# Mutating a minibinder against actinodefensin-associated protein B

The target is actinodefensin-associated protein B, from an unclassified Streptomyces.

Target sequence: MTTTPSTTPPPLPQLPPPGTPLRLGERVTLTPLPFGGAVLAAGSSLAVSDCGERDAEILGRLLGVGVPPPEAGAPVARFTAQLIAAGWLVPDRSS

Starting binder sequence: SRFEEILARIGDAFEELKRAIAAVDGKELSEEQQGALDRLYRILARQLRRYARNNDGDFDVDEVTSALKETLEPLAANLFRNESQ

Every structure here is predicted, and every effect on binding is computed from those models rather than measured.

## Helix 2 and the target's Phe35 loop

With Ala13→Ser + Val24→Glu + Gln33→Glu in place on the binder, predicted binding stays about level. Positions 13 and 24, in helix 1, make no lasting target contact, and position 33, in helix 2, rests on target Leu46 as either Gln or the similarly shaped Glu. The starting design remains the template, meaning the best design so far, on which each variant is built.

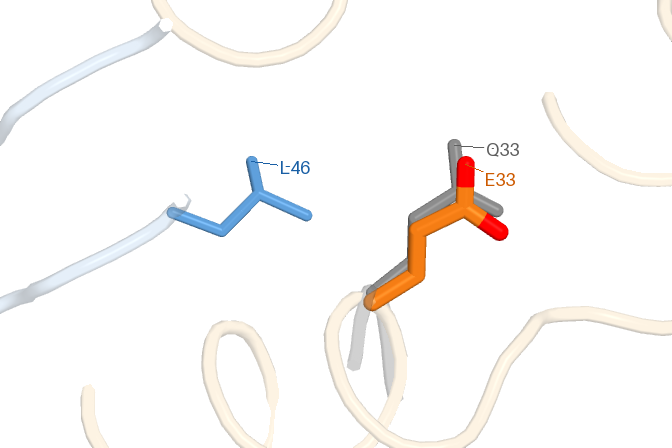
Gln33→Glu beside target Leu46, with the old side chain gray, the new one orange and the target blue. Only one of the repeated predictions is pictured each time, with dashes for its possible hydrogen bonds; the description keeps to bonds found in a majority of the models.

After Arg39→Lys + Tyr51→His, the binder is predicted to gain affinity over the template. Arg39 only grazes target Val48, whereas Lys39 packs against it and hydrogen-bonds to its backbone. Lysine's flexible carbon chain and terminal amine plausibly suit this strand. Position 51 meets target Phe35 with either ring, so Lys39 looks the likelier contributor, though it is not tested alone. Both mutations carry forward.

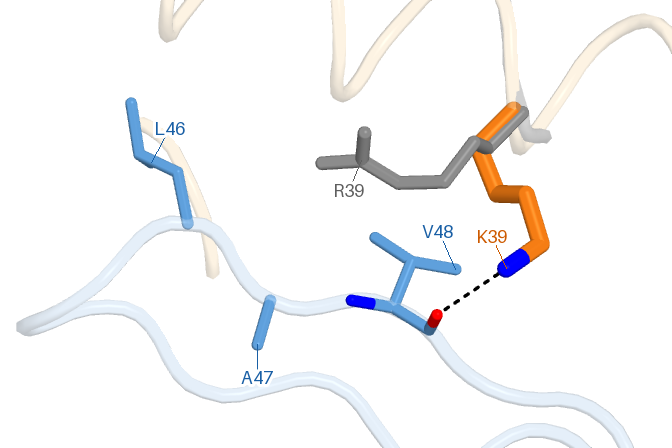
Arg39→Lys with target Leu46, Ala47 and Val48.

With the template as the baseline, Gln47→Asn + Ala67→Arg + Arg81→Pro raises modelled affinity. The shorter Asn47 preserves the packing on target Leu33 and Phe35 and the hydrogen bonds to the backbone of target Phe35 and Gly36. In helix 3, Arg67 adds a hydrogen bond to the backbone of target Pro34, which alanine's side chain cannot make, and binder Leu68 also picks up Pro34. Pro81, in the binder's tail, just brushes target Arg27. All three join the template and share the credit.

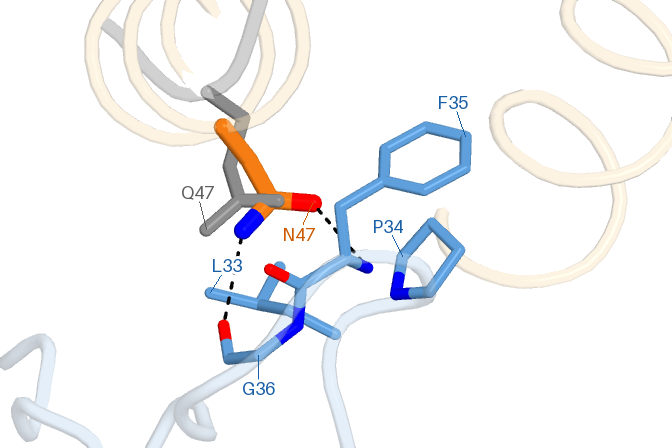
Gln47→Asn with target Leu33, Pro34, Phe35 and Gly36.

## The target's strands around Leu33 and Val39

With Ile43→His + Val64→Ile in place, predicted binding falls sharply. Ile43, in helix 2, lies across target Leu33, Val39 and Asp50, and His43 loses Leu33. Ile64 keeps valine's contact with target Phe35, but binder Leu68 loses its own. A polar ring may cover the hydrophobic strand surface poorly, though either mutation could be responsible.

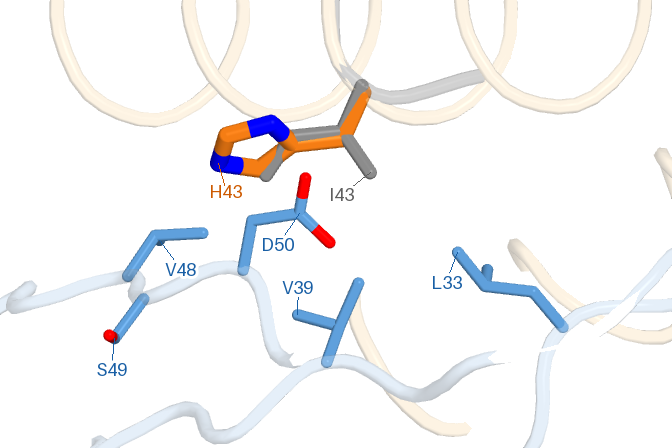
Ile43→His with target Leu33, Val39 and Asp50.

After Ile43→Asn + Pro74→His + Asn78→Trp, the binder is expected to show a large loss in affinity. His74 gains packing and a hydrogen bond at target Thr31. Trp78 spreads over target Arg27, Val28 and Thr29, but gives up hydrogen bonds, including those to Thr29 and the target's Ala41 backbone. Position 43 again loses target Leu33. The new helix 3 contacts apparently cannot make up for these losses.

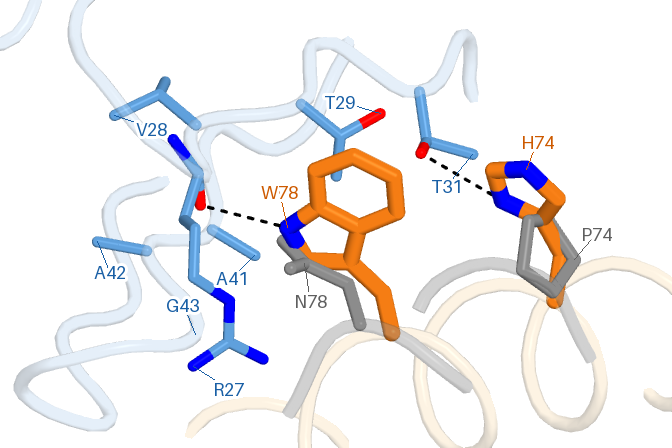
Asn78→Trp and Pro74→His with target Arg27, Val28, Thr29 and Thr31.

Against the template, Leu48→Gln + Leu75→Arg + Leu79→Ile greatly lowers computed affinity. The variant cannot be placed reliably on the target, so its contacts are unknown. In the template, Leu75 covers target Thr31 and Val39, and Leu79 covers target Ala41, Leu46 and Val48. Putting a charged arginine into this largely nonpolar patch is a plausible cause.

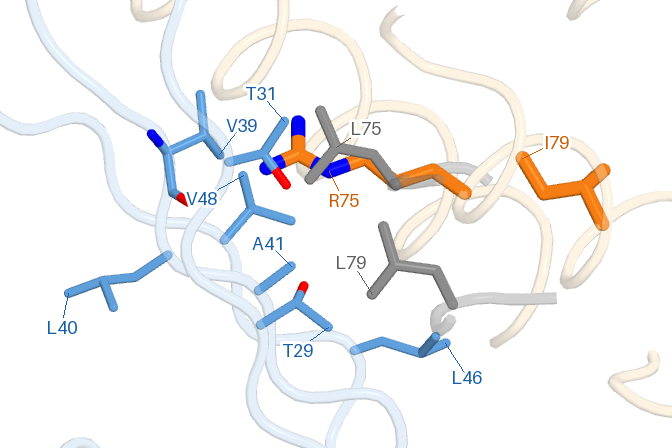
Leu79→Ile and Leu75→Arg, overlaid on the template's pose, with target Thr31, Val39, Ala41 and Leu46.

With Leu40→Met + Ile43→Ala in place, modelled binding falls. Met40 sits on target Val48 as leucine does, but little Ala43 reaches only target Asp50, abandoning Leu33 and Val39. Binder Lys39 loses its hydrogen bond too, and Thr71 leaves target Pro34. Position 43 seems to need bulk as well as hydrophobicity.

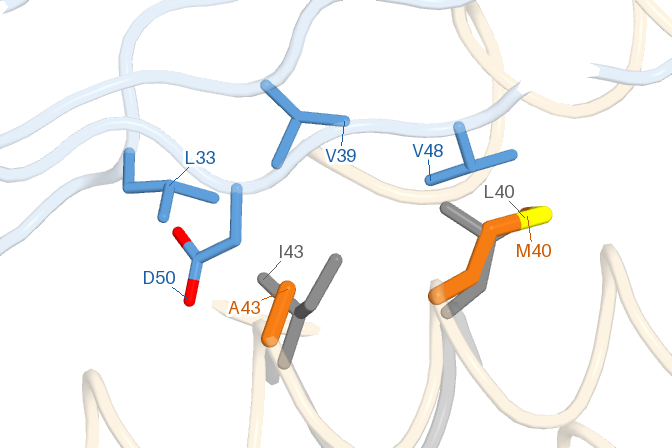
Ile43→Ala and Leu40→Met with target Leu33, Val39, Val48 and Asp50.

## The flanks at target Pro34 and Leu46

After Ala36→Gly + Leu40→Ile + Arg67→Ala, the binder is predicted to lose affinity. Ala67 still touches target Pro34 but drops the hydrogen bond, and binder Leu79 leaves target Ala41. Contacts at positions 36 and 40 are unchanged. The missing bond may matter, as may glycine's tendency to loosen a helix.

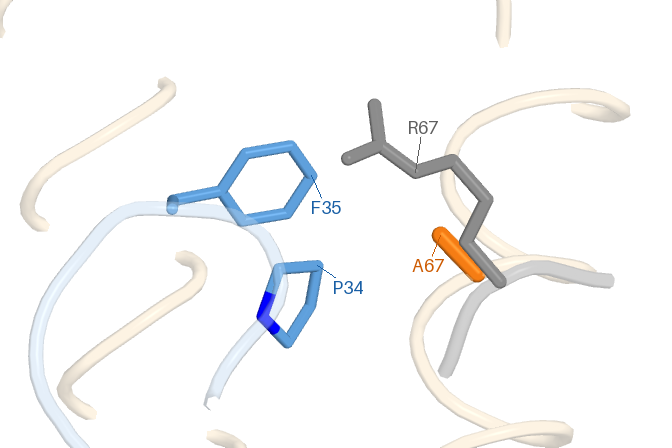
Arg67→Ala with target Pro34 and Phe35.

Taking the template as the baseline, Glu32→Gln + Leu40→Ile + Leu48→Gly + Pro74→Thr raises predicted affinity. Where Glu32 only skims target Leu46, Gln32 packs against it and hydrogen-bonds to the backbone of target Ser45. Thr74 settles onto target Thr31, and removing proline may also steady helix 3. Ile40 stays on target Val48, and position 48 remains marginal.

Elsewhere, binder Ala36 gains target Leu46 and Arg67 gains target Phe35, while Asn78 loses two hydrogen bonds to the target's backbone. All four mutations enter the template, with their separate effects unresolved.

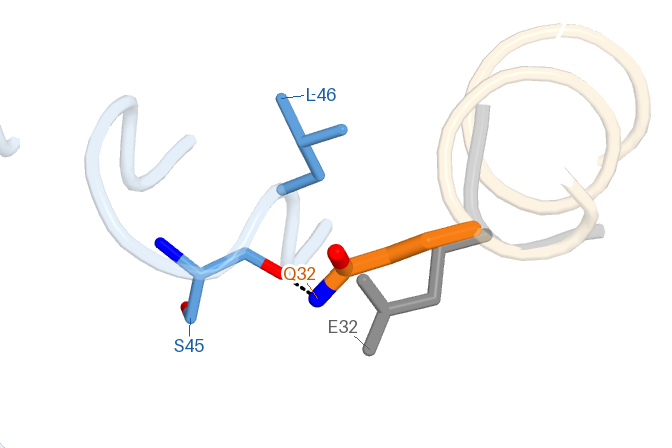
Glu32→Gln with target Ser45 and Leu46.

With Glu4→Arg + Gly35→Arg + Arg50→Ala + His51→Tyr in place, computed binding stays roughly level. Neither new arginine engages the target, Ala50 gives up only a glancing touch on target Gly36, and Tyr51 meets target Phe35 as histidine does. Binder Ala36 slips off target Leu46 with no evident net cost. The template is unchanged.

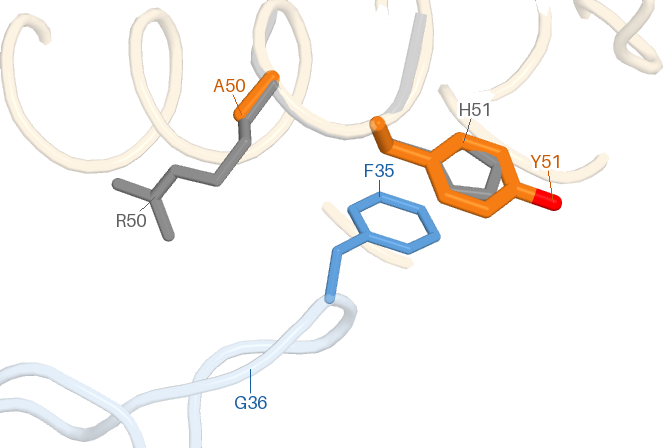
His51→Tyr and Arg50→Ala with target Phe35 and Gly36.

After Gln33→Glu + Leu37→Val, the binder is expected to show about the template's affinity, and neither mutation is kept. Glu33 again rests on target Leu46, and position 37 has no lasting target contact either way. Binder Gln32 and Ala36 both lose their packing on Leu46, which suggests those contacts contribute little.

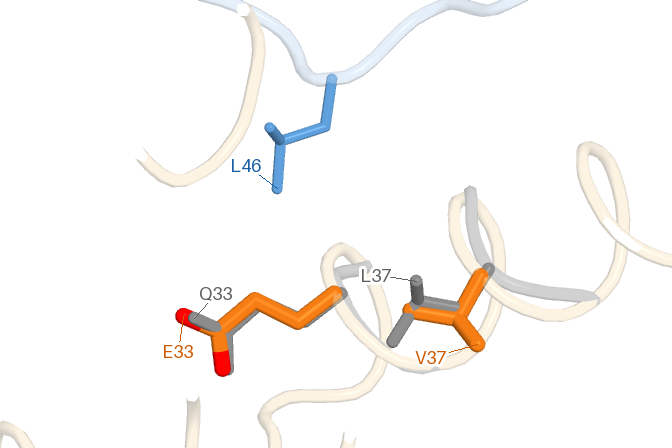
Gln33→Glu and Leu37→Val with target Leu46.

Relative to the template, Gly48→Gln + Leu79→Ile lowers modelled affinity. The contacts do not explain this: position 48 still hardly reaches target Phe35, and position 79 still covers target Ala41 and Leu46. Isoleucine branches closer to the backbone and might fit less comfortably, but Gln48 cannot be ruled out.

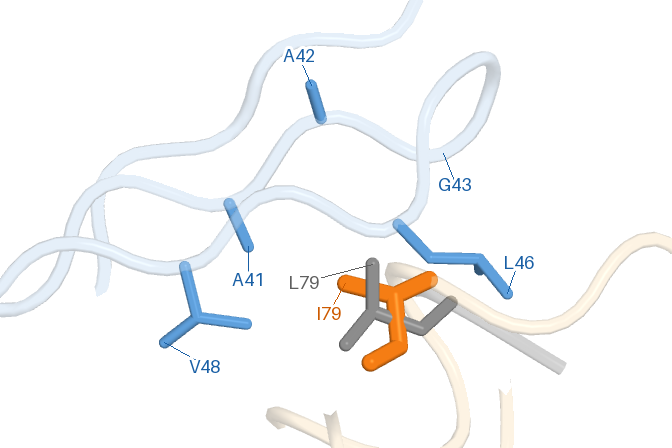
Leu79→Ile with target Ala41, Leu46 and Val48.

With Lys39→Met + His51→Val + Phe80→Gln in place, predicted binding drops steeply. Met39 still lies against target Val48 but has no amine to bond to its backbone. Val51 touches target Phe35 without offering a ring, and Gln80, in the tail, trades packing on target Leu46 for a hydrogen bond from its own backbone to target Arg27. Binder Thr74 also leaves target Thr31. These losses seem to outweigh new contacts from binder Ile43, Arg50 and Leu79.

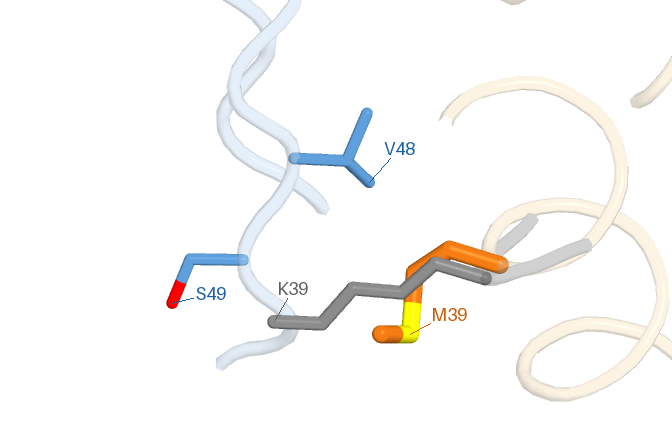
Lys39→Met with target Val48 and Ser49.

Compared with the template, Arg50→Gln + Leu68→Phe lowers computed affinity. Phe68 adds target Pro34 to leucine's contact with Phe35, and Gln50 loses only a faint touch on target Gly36, so the contacts offer no clear reason. The larger ring may crowd the target loop.

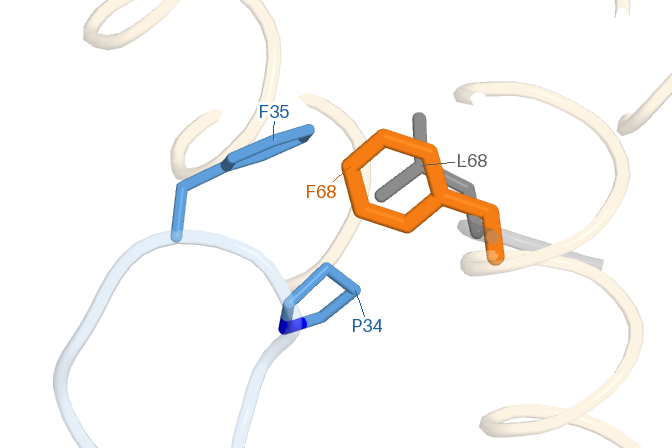
Leu68→Phe with target Pro34 and Phe35.

With Gln32→Glu + His51→Tyr in place, modelled binding holds about level, and the template stays. Both mutations restore starting residues. Glu32 loses the bond to target Ser45 and most of the contact with Leu46, while Tyr51 keeps target Phe35. Unless the two effects cancel, neither Gln32 nor His51 is likely to explain much of the earlier predicted gains.

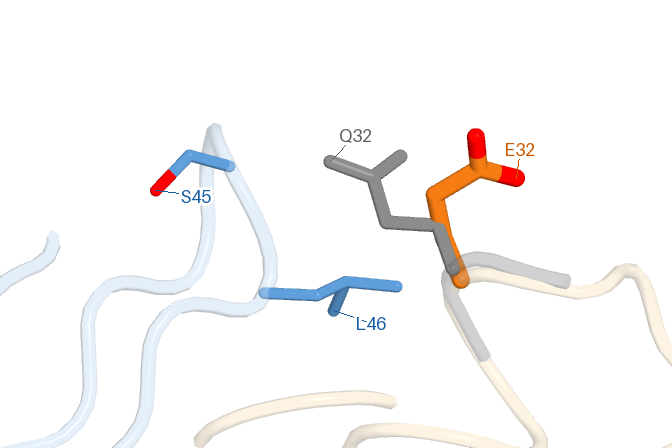
Gln32→Glu with target Ser45 and Leu46.

## The strand surface from target Thr31 to Asp50

After Lys39→His + Leu44→Glu + Leu75→Arg + Leu79→Val, the binder is predicted to lose much of its affinity. No dependable model of the complex emerges. The mutations remove the amine that bonds to target Val48, put an acid near target Leu33 and shorten the side chain over target Ala41. Both variants carrying Arg75 lack a reliable placement, which casts suspicion on it, although both also alter Leu79.

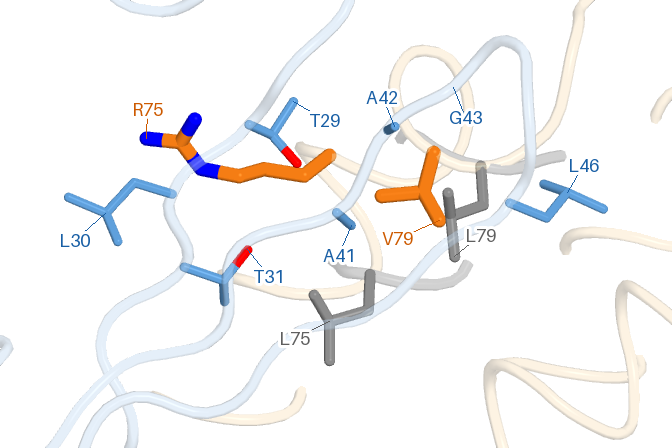
Leu79→Val and Leu75→Arg with target Thr29, Thr31, Ala41 and Leu46.

With the template as the baseline, Gln33→Leu + Ile43→Phe + Arg46→Lys + Leu68→Ala greatly lowers expected affinity. Binder Leu33 keeps target Leu46, and Lys46 keeps the salt bridge to target Asp50. Phe43 spreads over target Val39, Val48, Ser49 and Asp50 but misses target Leu33, while Ala68 leaves target Phe35. Binder Lys39, Leu79 and Phe80 each lose a contact, perhaps because adding bulk to one helix and removing it from the other shifts the binder.

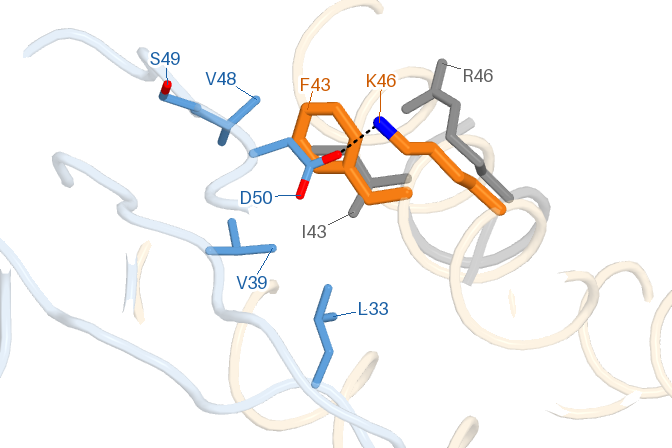
Ile43→Phe and Arg46→Lys with target Leu33, Val39, Val48 and Asp50.

With Ile43→Lys + Val64→Asn in place, predicted binding falls far below the template's. Lys43 forms a salt bridge with target Asp50, but binder Arg46 loses its own, so one ion pair merely replaces another. Contact with target Leu33 disappears from position 43 once more, and Asn64 sets a polar amide against target Phe35. Both mutations probably weaken hydrophobic packing.

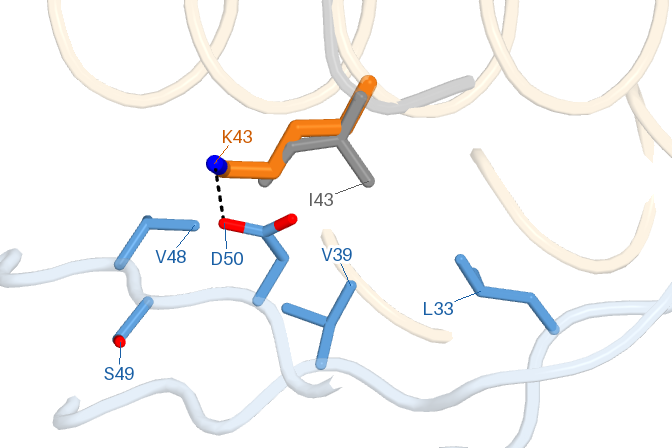
Ile43→Lys with target Leu33, Val48 and Asp50.

## The whole interface

The best design carries Glu32→Gln + Arg39→Lys + Leu40→Ile + Gln47→Asn + Leu48→Gly + Tyr51→His + Ala67→Arg + Pro74→Thr + Arg81→Pro. It is predicted to bind far better than the start, with a confidently modelled interface.

Final binder sequence: SRFEEILARIGDAFEELKRAIAAVDGKELSEQQQGALDKIYRILARNGRRHARNNDGDFDVDEVTSRLKETLETLAANLFPNESQ

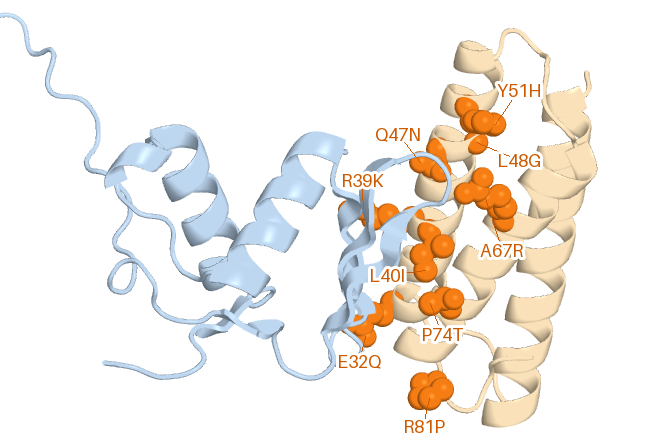
The final complex, with the target pale blue, the binder pale orange and side chains that differ from the start as orange spheres.

The predictions favor medium-sized aliphatic side chains over the target's strands: binder Ile43 on Leu33, Leu75 on Thr31 and Val39, and Leu79 on Ala41 and Leu46, with binder Phe80 alongside. Every replacement of Ile43 loses target Leu33 and comes with weaker predicted binding, although always in the company of other mutations. Around target Phe35, the favored designs have Val64, Leu68 and a ring at position 51, either His or Tyr.

Bordering that packing, the models favor polar groups that reach the target's backbone: binder Lys39 to Val48, Asn47 to Phe35 and Gly36, and Arg67 to Pro34. Binder Arg46 supplies a positive charge for target Asp50, and Asn78 hydrogen-bonds to target Thr29. Binder positions 32 and 33 appear to accept either Gln or Glu.

The predictions argue against polar, tiny or aromatic residues at binder position 43, arginine at 75, branching near the backbone at 79 and resizing Leu68. They also suggest judging each new contact by what it displaces, since several variants add hydrogen bonds or packing and still lose modelled affinity.